# Stepwise mutation of an antibody Fv against a DUF2283 domain protein

The starting design is an antibody Fv modelled against a DUF2283 domain-containing protein from the TACK group of archaea. Both its heavy chain (HC) and its light chain (LC) contact the target's strands and adjoining loops. All structures and binding effects described here are computed, not measured.

Target sequence: MRVRYDKRHDILYIDVAPGKKARETQPLNDDIFVDLDEEGNIVGIEIWNASENIVEALAEPLIEKVKKSLEKSVMAGKGS

Starting design: VH: EVQLQESGAELMKPGASVKISCKATGYIFTASIMEWIKQRPGHSLEWIGEIFLQKLKTYYNEKVKGKVTFTADASSNTAYMQLSSLTSEDSAVYYCARGGQGFDYWGQGTTLTVSS VL: DIELTQSPATLSVTPGDSVSLSCRASQSIGDDLHWYQQKSHESPRLLIKYATYLMSGIPSRFSGSGSGTDFTLSINSVETEDFGVYFCQQLYGDPYTFGGGTKLDIK

In silico complex, binder last:
Amino acid sequence: MRVRYDKRHDILYIDVAPGKKARETQPLNDDIFVDLDEEGNIVGIEIWNASENIVEALAEPLIEKVKKSLEKSVMAGKGS
Amino acid sequence: EVQLQESGAELMKPGASVKISCKATGYIFTASIMEWIKQRPGHSLEWIGEIFLQKLKTYYNEKVKGKVTFTADASSNTAYMQLSSLTSEDSAVYYCARGGQGFDYWGQGTTLTVSS
Amino acid sequence: DIELTQSPATLSVTPGDSVSLSCRASQSIGDDLHWYQQKSHESPRLLIKYATYLMSGIPSRFSGSGSGTDFTLSINSVETEDFGVYFCQQLYGDPYTFGGGTKLDIK
């Protein structure tokens, strides 16, 4: 498995089966595409808008942890 | 099947402008990158630039900045390259190609001849 | 600009011969090197992406090797349909660039 980031186009390429030939590309959604071989096996994955998608995936858990931490601080001030 | 069909050969005068089209079929046009390449007789291939069709964002080789403009029409699956202020140095075959991890599909080429 | 130097400029061979075509980059480009074939009066055809990955529909007598600055396209037992010009291309830097080409001619 090999990962390549195209910084010009903000596309993350994941070569699932390096050395196998891709026959076609199918969309999973607007930003995620799957490269398939002749047998329908996944040989690659493309994530478009990768920086935005990766940041959102990381930022949501971090924001939630900060909110919970802040709630605990407020609750501890009241309960103690 | 993936196909890129370019517009026909052009014979132009110096100082004119020309617009070359590239119609794409067989894949998702708006989720792709269209590349443009120049080949003068007896010379290698020269990358002109590209249009990132999802966002209609353009990137030009600095050597052609101000000479070339890329546009696209998603409703007709067609990309365009306009060349302005034509000179004899612009006489070449112009290819469109699908970008990505290599240029895997190419148009048939448009021959542009600029003569006085 | 990243320069790609191809050698030899012309290679004359008899069908059945095995050949190697060289492409040298002016700086390291990792494996971001791609090979094309262009026959007379035709568009280029992608043969190999990322130095070593053979495209679907390309005969197995074609192979690629190398990384960094030195790359090789090999054709094992050349066939008459293989004559034409071969270009290397890098997609590592800005602008993208092609090599000057190697013409594979019949002897």
């Amino acid at each position: 498995m090999r990962v390549r980031y195209d910084k010009r186009h903000d596309i993350l390429y994941i070569d699932v089966a390096p050395g196998k030939k891709a026959r076609e590309t199918q969309p999973l959604n607007d930003d995620i595409f799957v490269d398939l071989d002749e047998e329908g096996n996944i040989v690659g994955i493309e994530i478009w808008n990768a920086s935005e998608n990766i940041v959102e995936a990381l930022a949501e858990p971090l924001i939630e942890k900060v909110k919970k931490s802040l709630e605990k601080s407020v609750m501890a001030g009241k309960g103690s | 099947e993936v196909q890129l069909q370019e517009s026909g050969a052009e014979l132009m005068k110096p100082g004119a402008s020309v617009k070359i089209s590239c119609k794409a079929t067989g894949y998702i046009f708006t989720a792709s990158i269209m590349e443009w390449i120049k080949q003068r007789p007896g010379h290698s291939l020269e990358w002109i630039g590209e249009i990132f069709l999802q966002k209609l964002k353009t990137y030009y080789n600095e050597k052609v900045k101000g000479k070339v403009t890329f546009t696209a029409d998603a409703s007709s699956n067609t990309a365009y390259m306009q060349l302005s202020s034509l000179t004899s140095e612009d006489s070449a075959v112009y290819y469109c190609a699908r970008g990505g991890q290599g240029f895997d599909y190419w148009g048939q080429g448009t021959t542009l001849t600029v003569s006085s | 600009d990243i320069e790609l130097t191809q050698s030899p400029a012309t290679l004359s061979v008899t069908p059945g011969d095995s050949v190697s075509l060289s492409c040298r980059a002016s700086q390291s480009i990792g494996d971001d090197l791609h090979w094309y074939q262009q026959k007379s009066h035709e568009s280029p055809r992608l043969l190999i992406k990322y130095a070593t990955y053979l495209m679907s529909g390309i005969p197995s007598r074609f192979s690629g090797s190398g990384s960094g600055t030195d790359f090789t396209l090999s054709i094992n037992s050349v066939e008459t349909e293989d004559f034409g010009v071969y270009f290397c291309q890098q997609l590592y830097g800005d602008p993208y660039t092609f090599g000057g080409g190697t013409k594979l001619d019949i002897k």

Numbering is sequential along each chain, and residues without an HC or LC label belong to the target. HC I28, A31 and F52 rest against target P27, F33 and W48, respectively, and HC Q101 lies on Y13. HC E50 and LC D94 form salt bridges with R8, and LC D31 does so with R2 and R4.

Each step is compared with the parent, the best design so far. Its mutations carry forward only if it replaces that parent.

## 1. HC 101 and LC 31

The mutations are Q to T at HC position 101, which lies on Y13, and D to Q at LC position 31, which pairs with R2 and R4. Together they likely favor complex formation in the model, and the variant becomes the parent.

HC T101 keeps Y13 and adds a hydrogen bond to D15, while LC Q31 retains only a hydrogen bond to R2. The short hydroxyl side chain may suit this site, but contacts also shift elsewhere, so the credit is uncertain.

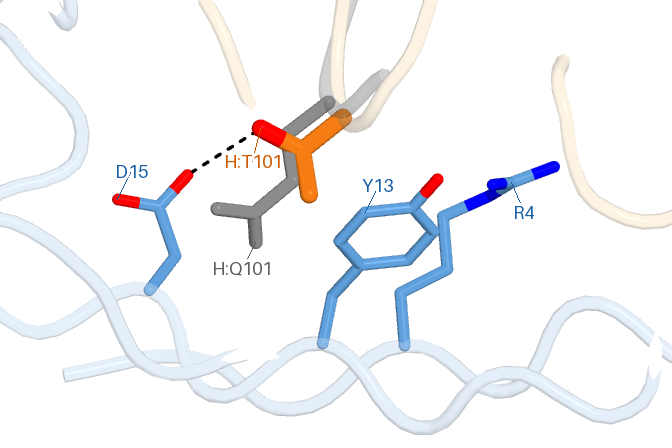
HC Q101 (old side chain, gray) overlaid on the new pose with T101 (new, orange), beside target R4, Y13 and D15 (blue). These views use one predicted model apiece and draw its polar contacts as dashes; some don't hold up in repeat predictions, and the text doesn't count them.

## 2. HC 101 and LC 54

T to D at HC position 101 replaces the contact with Y13 and D15, and L to A at LC position 54 shortens a residue grazing G19. Predicted affinity worsens sharply.

The variant has no reliable pose. A carboxylate beside D15 could be repelled, although the LC mutation may contribute.

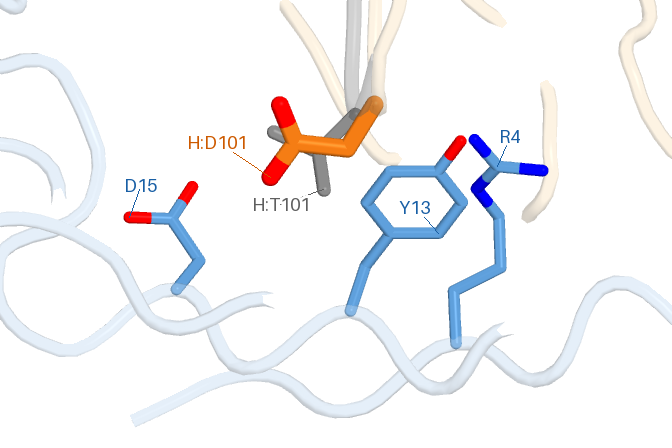
T to D at HC position 101, with target R4, Y13 and D15.

## 3. LC 32 and LC 93

This step combines D to Y at LC position 32, a salt-bridge partner of R4, with G to W at LC position 93, which just reaches R8. The pair renders the modelled binder far less sticky toward the target.

No dependable complex emerges. Two large rings may crowd the approach to these arginines.

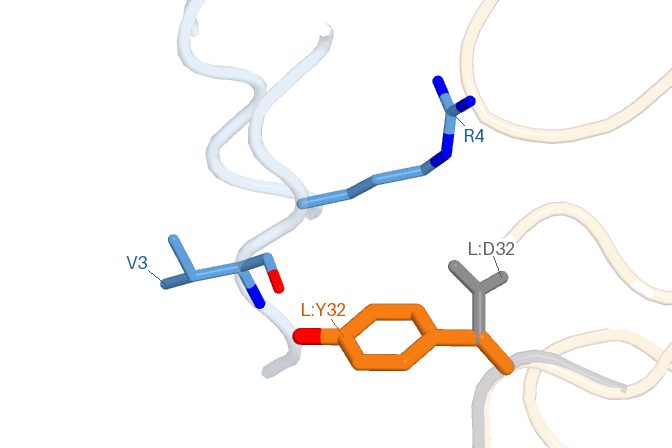
D to Y at LC position 32, overlaid on the parent's pose near target V3 and R4.

## 4. HC 52 and HC 54

The mutations are F to N at HC position 52, which packs against H9, I11 and W48, and Q to Y at HC position 54, also against W48. The predicted hold on the target is looser.

The pose is uncertain. Both mutations alter the surface facing W48, and this step cannot separate their effects.

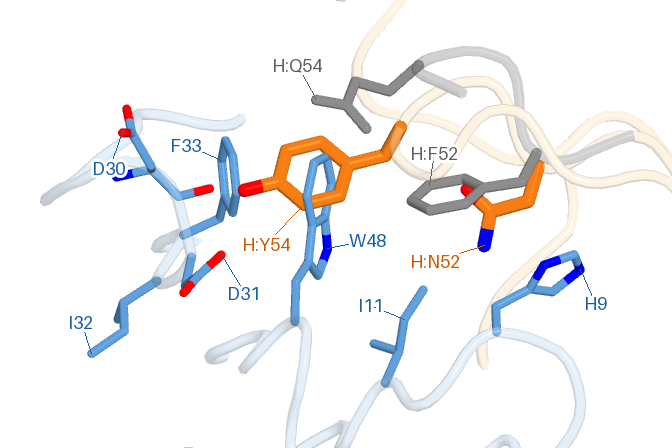
F to N at HC position 52 and Q to Y at HC position 54, overlaid on the parent's pose near target H9, I11 and W48.

## 5. HC 52 and LC 32

F to N at HC position 52 again removes the ring facing H9, I11 and W48, now with D to N at LC position 32, the partner of R4. This combination is predicted to favor binding and becomes the parent.

HC N52 hydrogen-bonds to H9, LC N32 has no stable contact, and HC I28 settles against T25, P27 and F33. A small polar residue may let the HC seat better. The result also casts suspicion on the tyrosine of step 4.

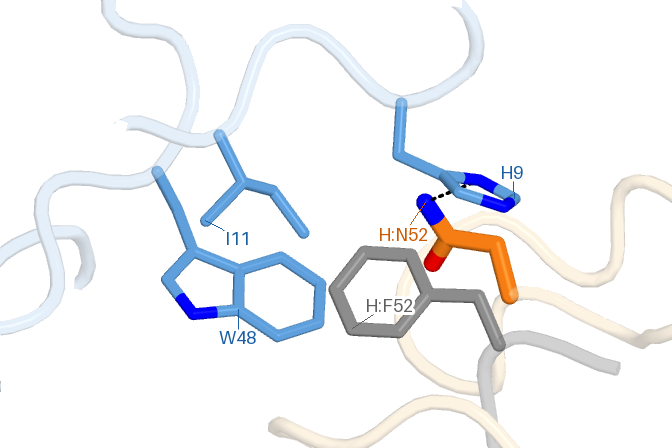
F to N at HC position 52, with target H9, I11 and W48.

## 6. HC 98 and LC 50

R to P at HC position 98 removes a hydrogen bond to the A22 backbone, and Y to R at LC position 50 replaces a ring against R2, D15 and P18. The computed result strongly disfavors complex formation.

No pose is well defined. Proline may distort the base of the HC loop, and arginine brings positive charge toward R2 and R4.

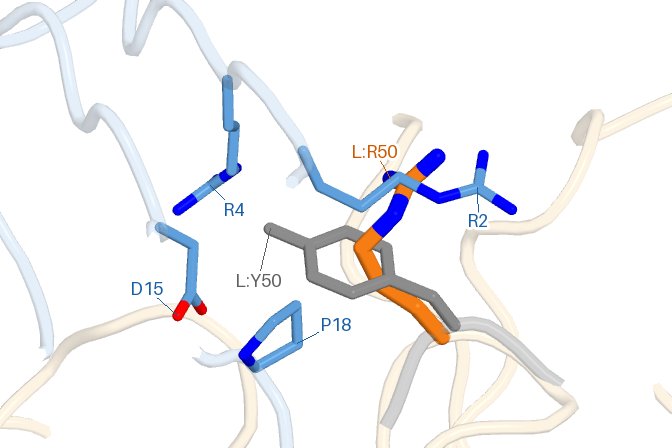
Y to R at LC position 50, overlaid on the parent's pose near target R2, R4, D15 and P18.

## 7. HC 54

The sole mutation is Q to W at HC position 54, which rests on W48. Predicted affinity falls steeply.

The model cannot place the variant with confidence. Taken with step 4, this suggests that the site accommodates a flexible amide better than a bulky ring.

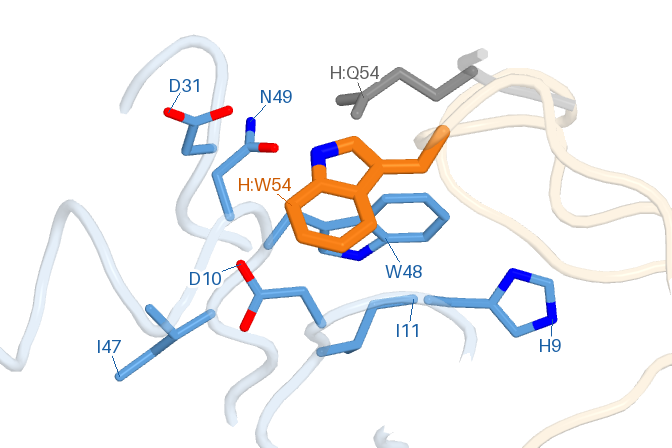
Q to W at HC position 54, overlaid on the parent's pose near target D31, W48 and N49.

## 8. LC 53

Y to K at LC position 53 replaces a ring lying against R2 and P18. In the model, the binder becomes much less sticky.

Its placement is unreliable. Lysine probably loses the flat packing against proline while adding a like charge near R2.

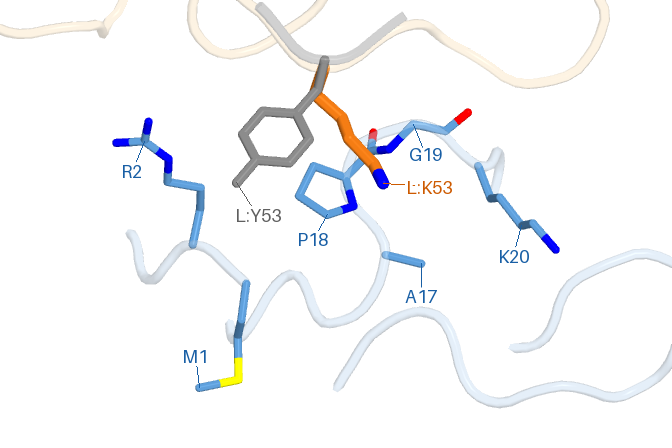
Y to K at LC position 53, overlaid on the parent's pose near target R2 and P18.

## 9. HC 33 and HC 105

I to K at HC position 33 alters a residue packed against H9, I11 and W48. Y to Q at HC position 105 replaces one that touches K21 and hydrogen-bonds to R23. The expected hold is far looser.

No convincing pose remains. Burying a charge against I11 and W48 is a plausible cost, though neither mutation is tested alone.

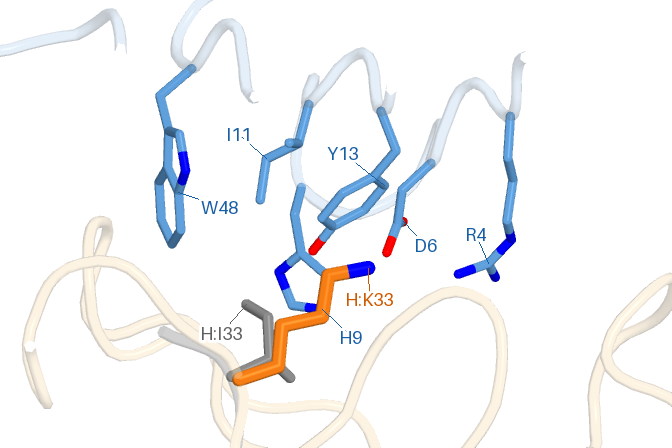
I to K at HC position 33, overlaid on the parent's pose near target H9, I11 and W48.

## 10. HC 104 and LC 50

The mutations are D to W at HC position 104, which has a backbone hydrogen bond with K21, and Y to E at LC position 50, which contacts R2, D15 and P18. Together they appear to favor binding in the model, giving a new parent.

HC W104 packs against K20 and K21, and LC E50 forms salt bridges with R2 and R4. Charge pairing and an indole along the lysine chains may outweigh the lost hydrogen bonds to A22 and R23.

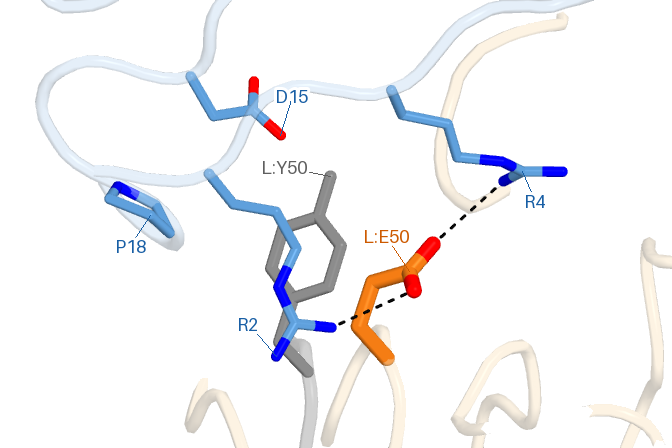
Y to E at LC position 50, with target R2, R4, D15 and P18.

## 11. HC 98 and LC 32

R to H at HC position 98, now salt-bridged to E46, accompanies N to Q at LC position 32, which brushes R4. The pair is predicted to disfavor complex formation.

HC H98 makes no lasting contact, LC Q32 still only brushes R4, and HC I33 loses I11. Histidine, shorter and mostly neutral, probably cannot replace the ion pair.

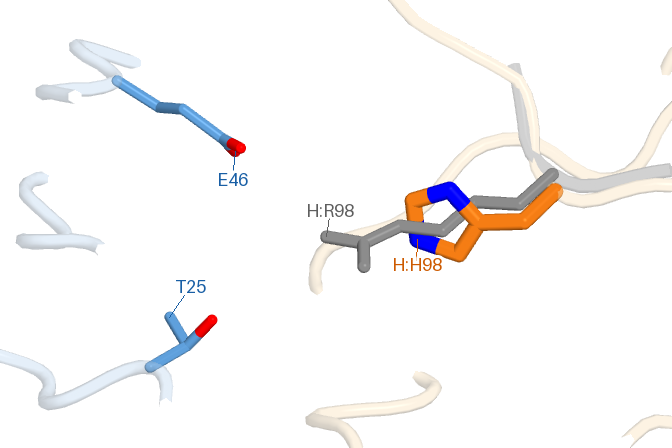
R to H at HC position 98, with target T25 and E46.

## 12. HC 59 and LC 96

This step makes Y to L at HC position 59, which lies against R8 and H9, and Y to V at LC position 96, in light contact with D6 and R8. Computed affinity worsens.

Both new residues merely graze R8, and HC E50 stops packing against it. The smaller side chains seem to leave this arginine less well enclosed.

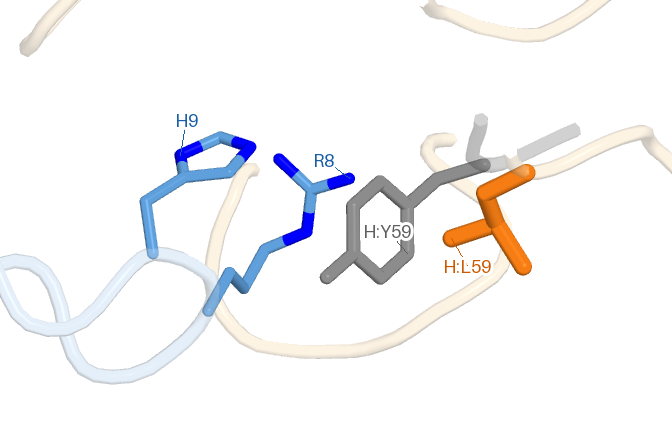
Y to L at HC position 59, with target R8 and H9.

## 13. HC 26

G to A at HC position 26 adds a methyl group to a residue at the fringe of R23. The modelled binder is less sticky.

HC A26 touches R23 and E24 only faintly, so the contacts do not explain the result. The loop may need glycine's backbone freedom.

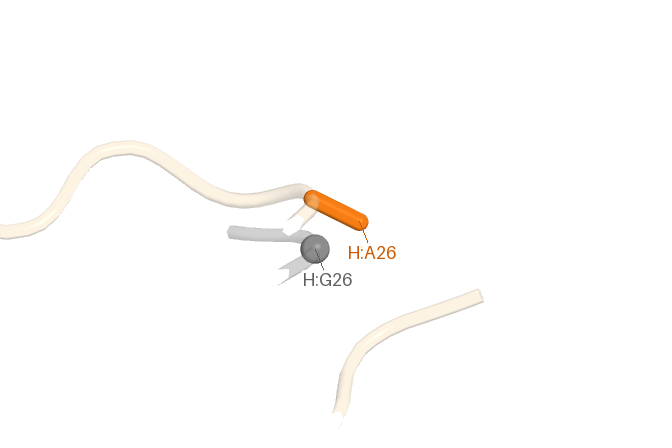
G to A at HC position 26, with no target residue close enough to be drawn.

## 14. HC 31 and HC 105

The mutations are A to Y at HC position 31, which sits on F33, and Y to R at HC position 105, which skims K21 and A22. The predicted hold is much looser.

Yet HC Y31 packs against F33 and W48 and hydrogen-bonds to the D30 backbone, while HC R105 bonds to the A22 backbone. These added contacts do not account for the loss. Crowding, or positive charge near K21, may be involved.

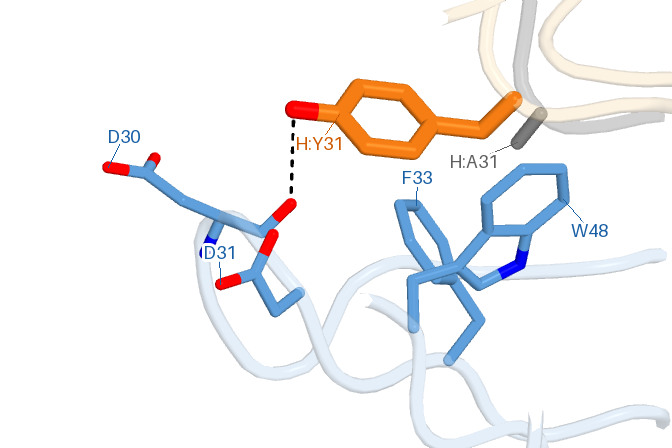
A to Y at HC position 31, with target D30, D31, F33 and W48.

## 15. HC 105 and LC 53

Y to F at HC position 105, at the edge of K21 and A22, is paired with Y to R at LC position 53, against R2 and P18. The combination appears to disfavor binding in the model.

HC F105 grazes only A22. LC R53 keeps both contacts but puts positive charge beside R2, a likely penalty consistent with step 8.

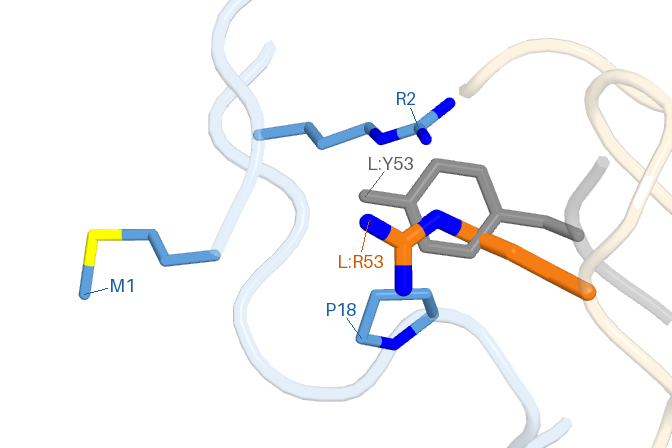
Y to R at LC position 53, with target M1, R2 and P18.

## 16. LC 50

E to Y at LC position 50 returns the original residue in place of the salt bridges to R2 and R4. This is expected to strongly disfavor complex formation.

LC Y50 packs against R2, D15 and P18 and hydrogen-bonds to D15, apparently a poor exchange for charge pairing. This isolated reversal supports a role for the glutamate in step 10.

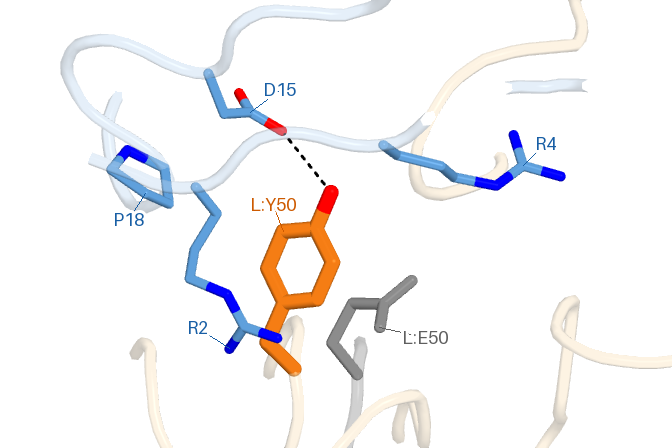
E to Y at LC position 50, with target R2, R4, D15 and P18.

## 17. LC 31

Q to D at LC position 31 restores the starting residue where glutamine hydrogen-bonds to R2. Predicted affinity improves, and the mutation is kept.

LC D31 again bridges R2 and R4, and LC N32 and E50 now pack against R4. The added charge pairing seems to outweigh LC E50 moving close to D15. In hindsight, the gain in step 1 may have come from HC T101, although the background differs.

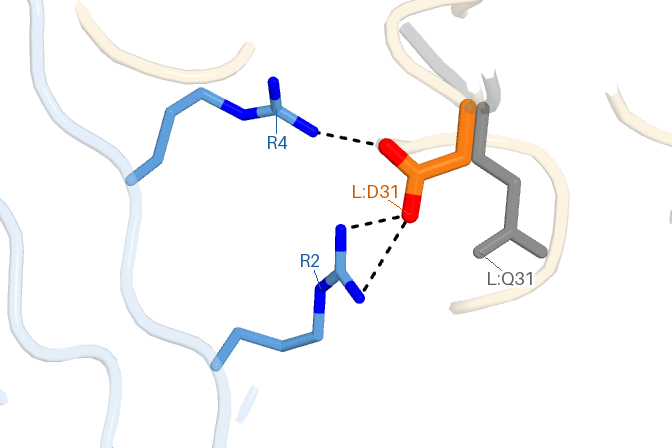
Q to D at LC position 31, with target R2 and R4.

## The best design and what the target favors

The design from step 17 is the best overall, with a confidently modelled interface and far better predicted binding than the start. Its net changes are HC N52, T101 and W104 and LC N32 and E50.

Final design: VH: EVQLQESGAELMKPGASVKISCKATGYIFTASIMEWIKQRPGHSLEWIGEINLQKLKTYYNEKVKGKVTFTADASSNTAYMQLSSLTSEDSAVYYCARGGTGFWYWGQGTTLTVSS VL: DIELTQSPATLSVTPGDSVSLSCRASQSIGDNLHWYQQKSHESPRLLIKEATYLMSGIPSRFSGSGSGTDFTLSINSVETEDFGVYFCQQLYGDPYTFGGGTKLDIK

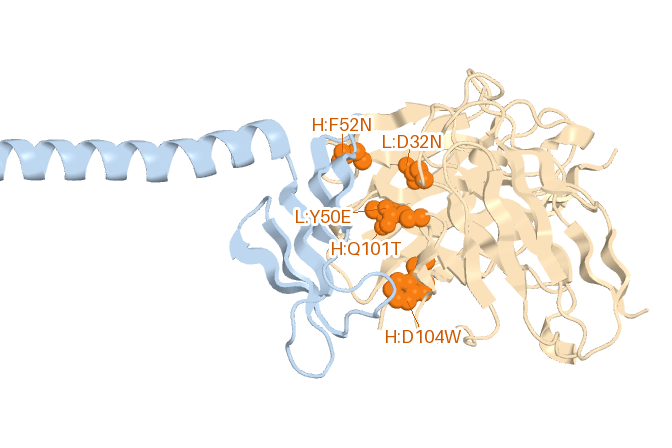
The final complex, with the target in pale blue, the binder in pale orange and side chains that differ from the start as orange spheres.

The predictions most clearly favor acidic residues at LC 31 and 50, facing target R2 and R4. Tyrosine at LC 53 suits the neighboring R2 and P18. Target R8 is held by the carboxylates of HC E50 and LC D94 and the ring of HC Y59.

Across the hydrophobic surface of P27, F33, I11 and W48, the favored design keeps aliphatic HC I28, A31 and I33. It borders them with amides: HC N52 bonds to H9, and HC Q54 to D30 and D31. A small neutral residue at HC 101 against Y13 and tryptophan at HC 104 against K20 and K21 also appear suitable, though these two and HC N52 are only tested alongside other mutations.

The predictions argue against positive charge at LC 50 or 53, large rings at HC 54, and replacing HC G26. Paired mutations suggest, less firmly, avoiding an acid at HC 101, a charge at HC 33, and the loss of HC R98. On this target, matched charge and fit appear to matter more than added contacts.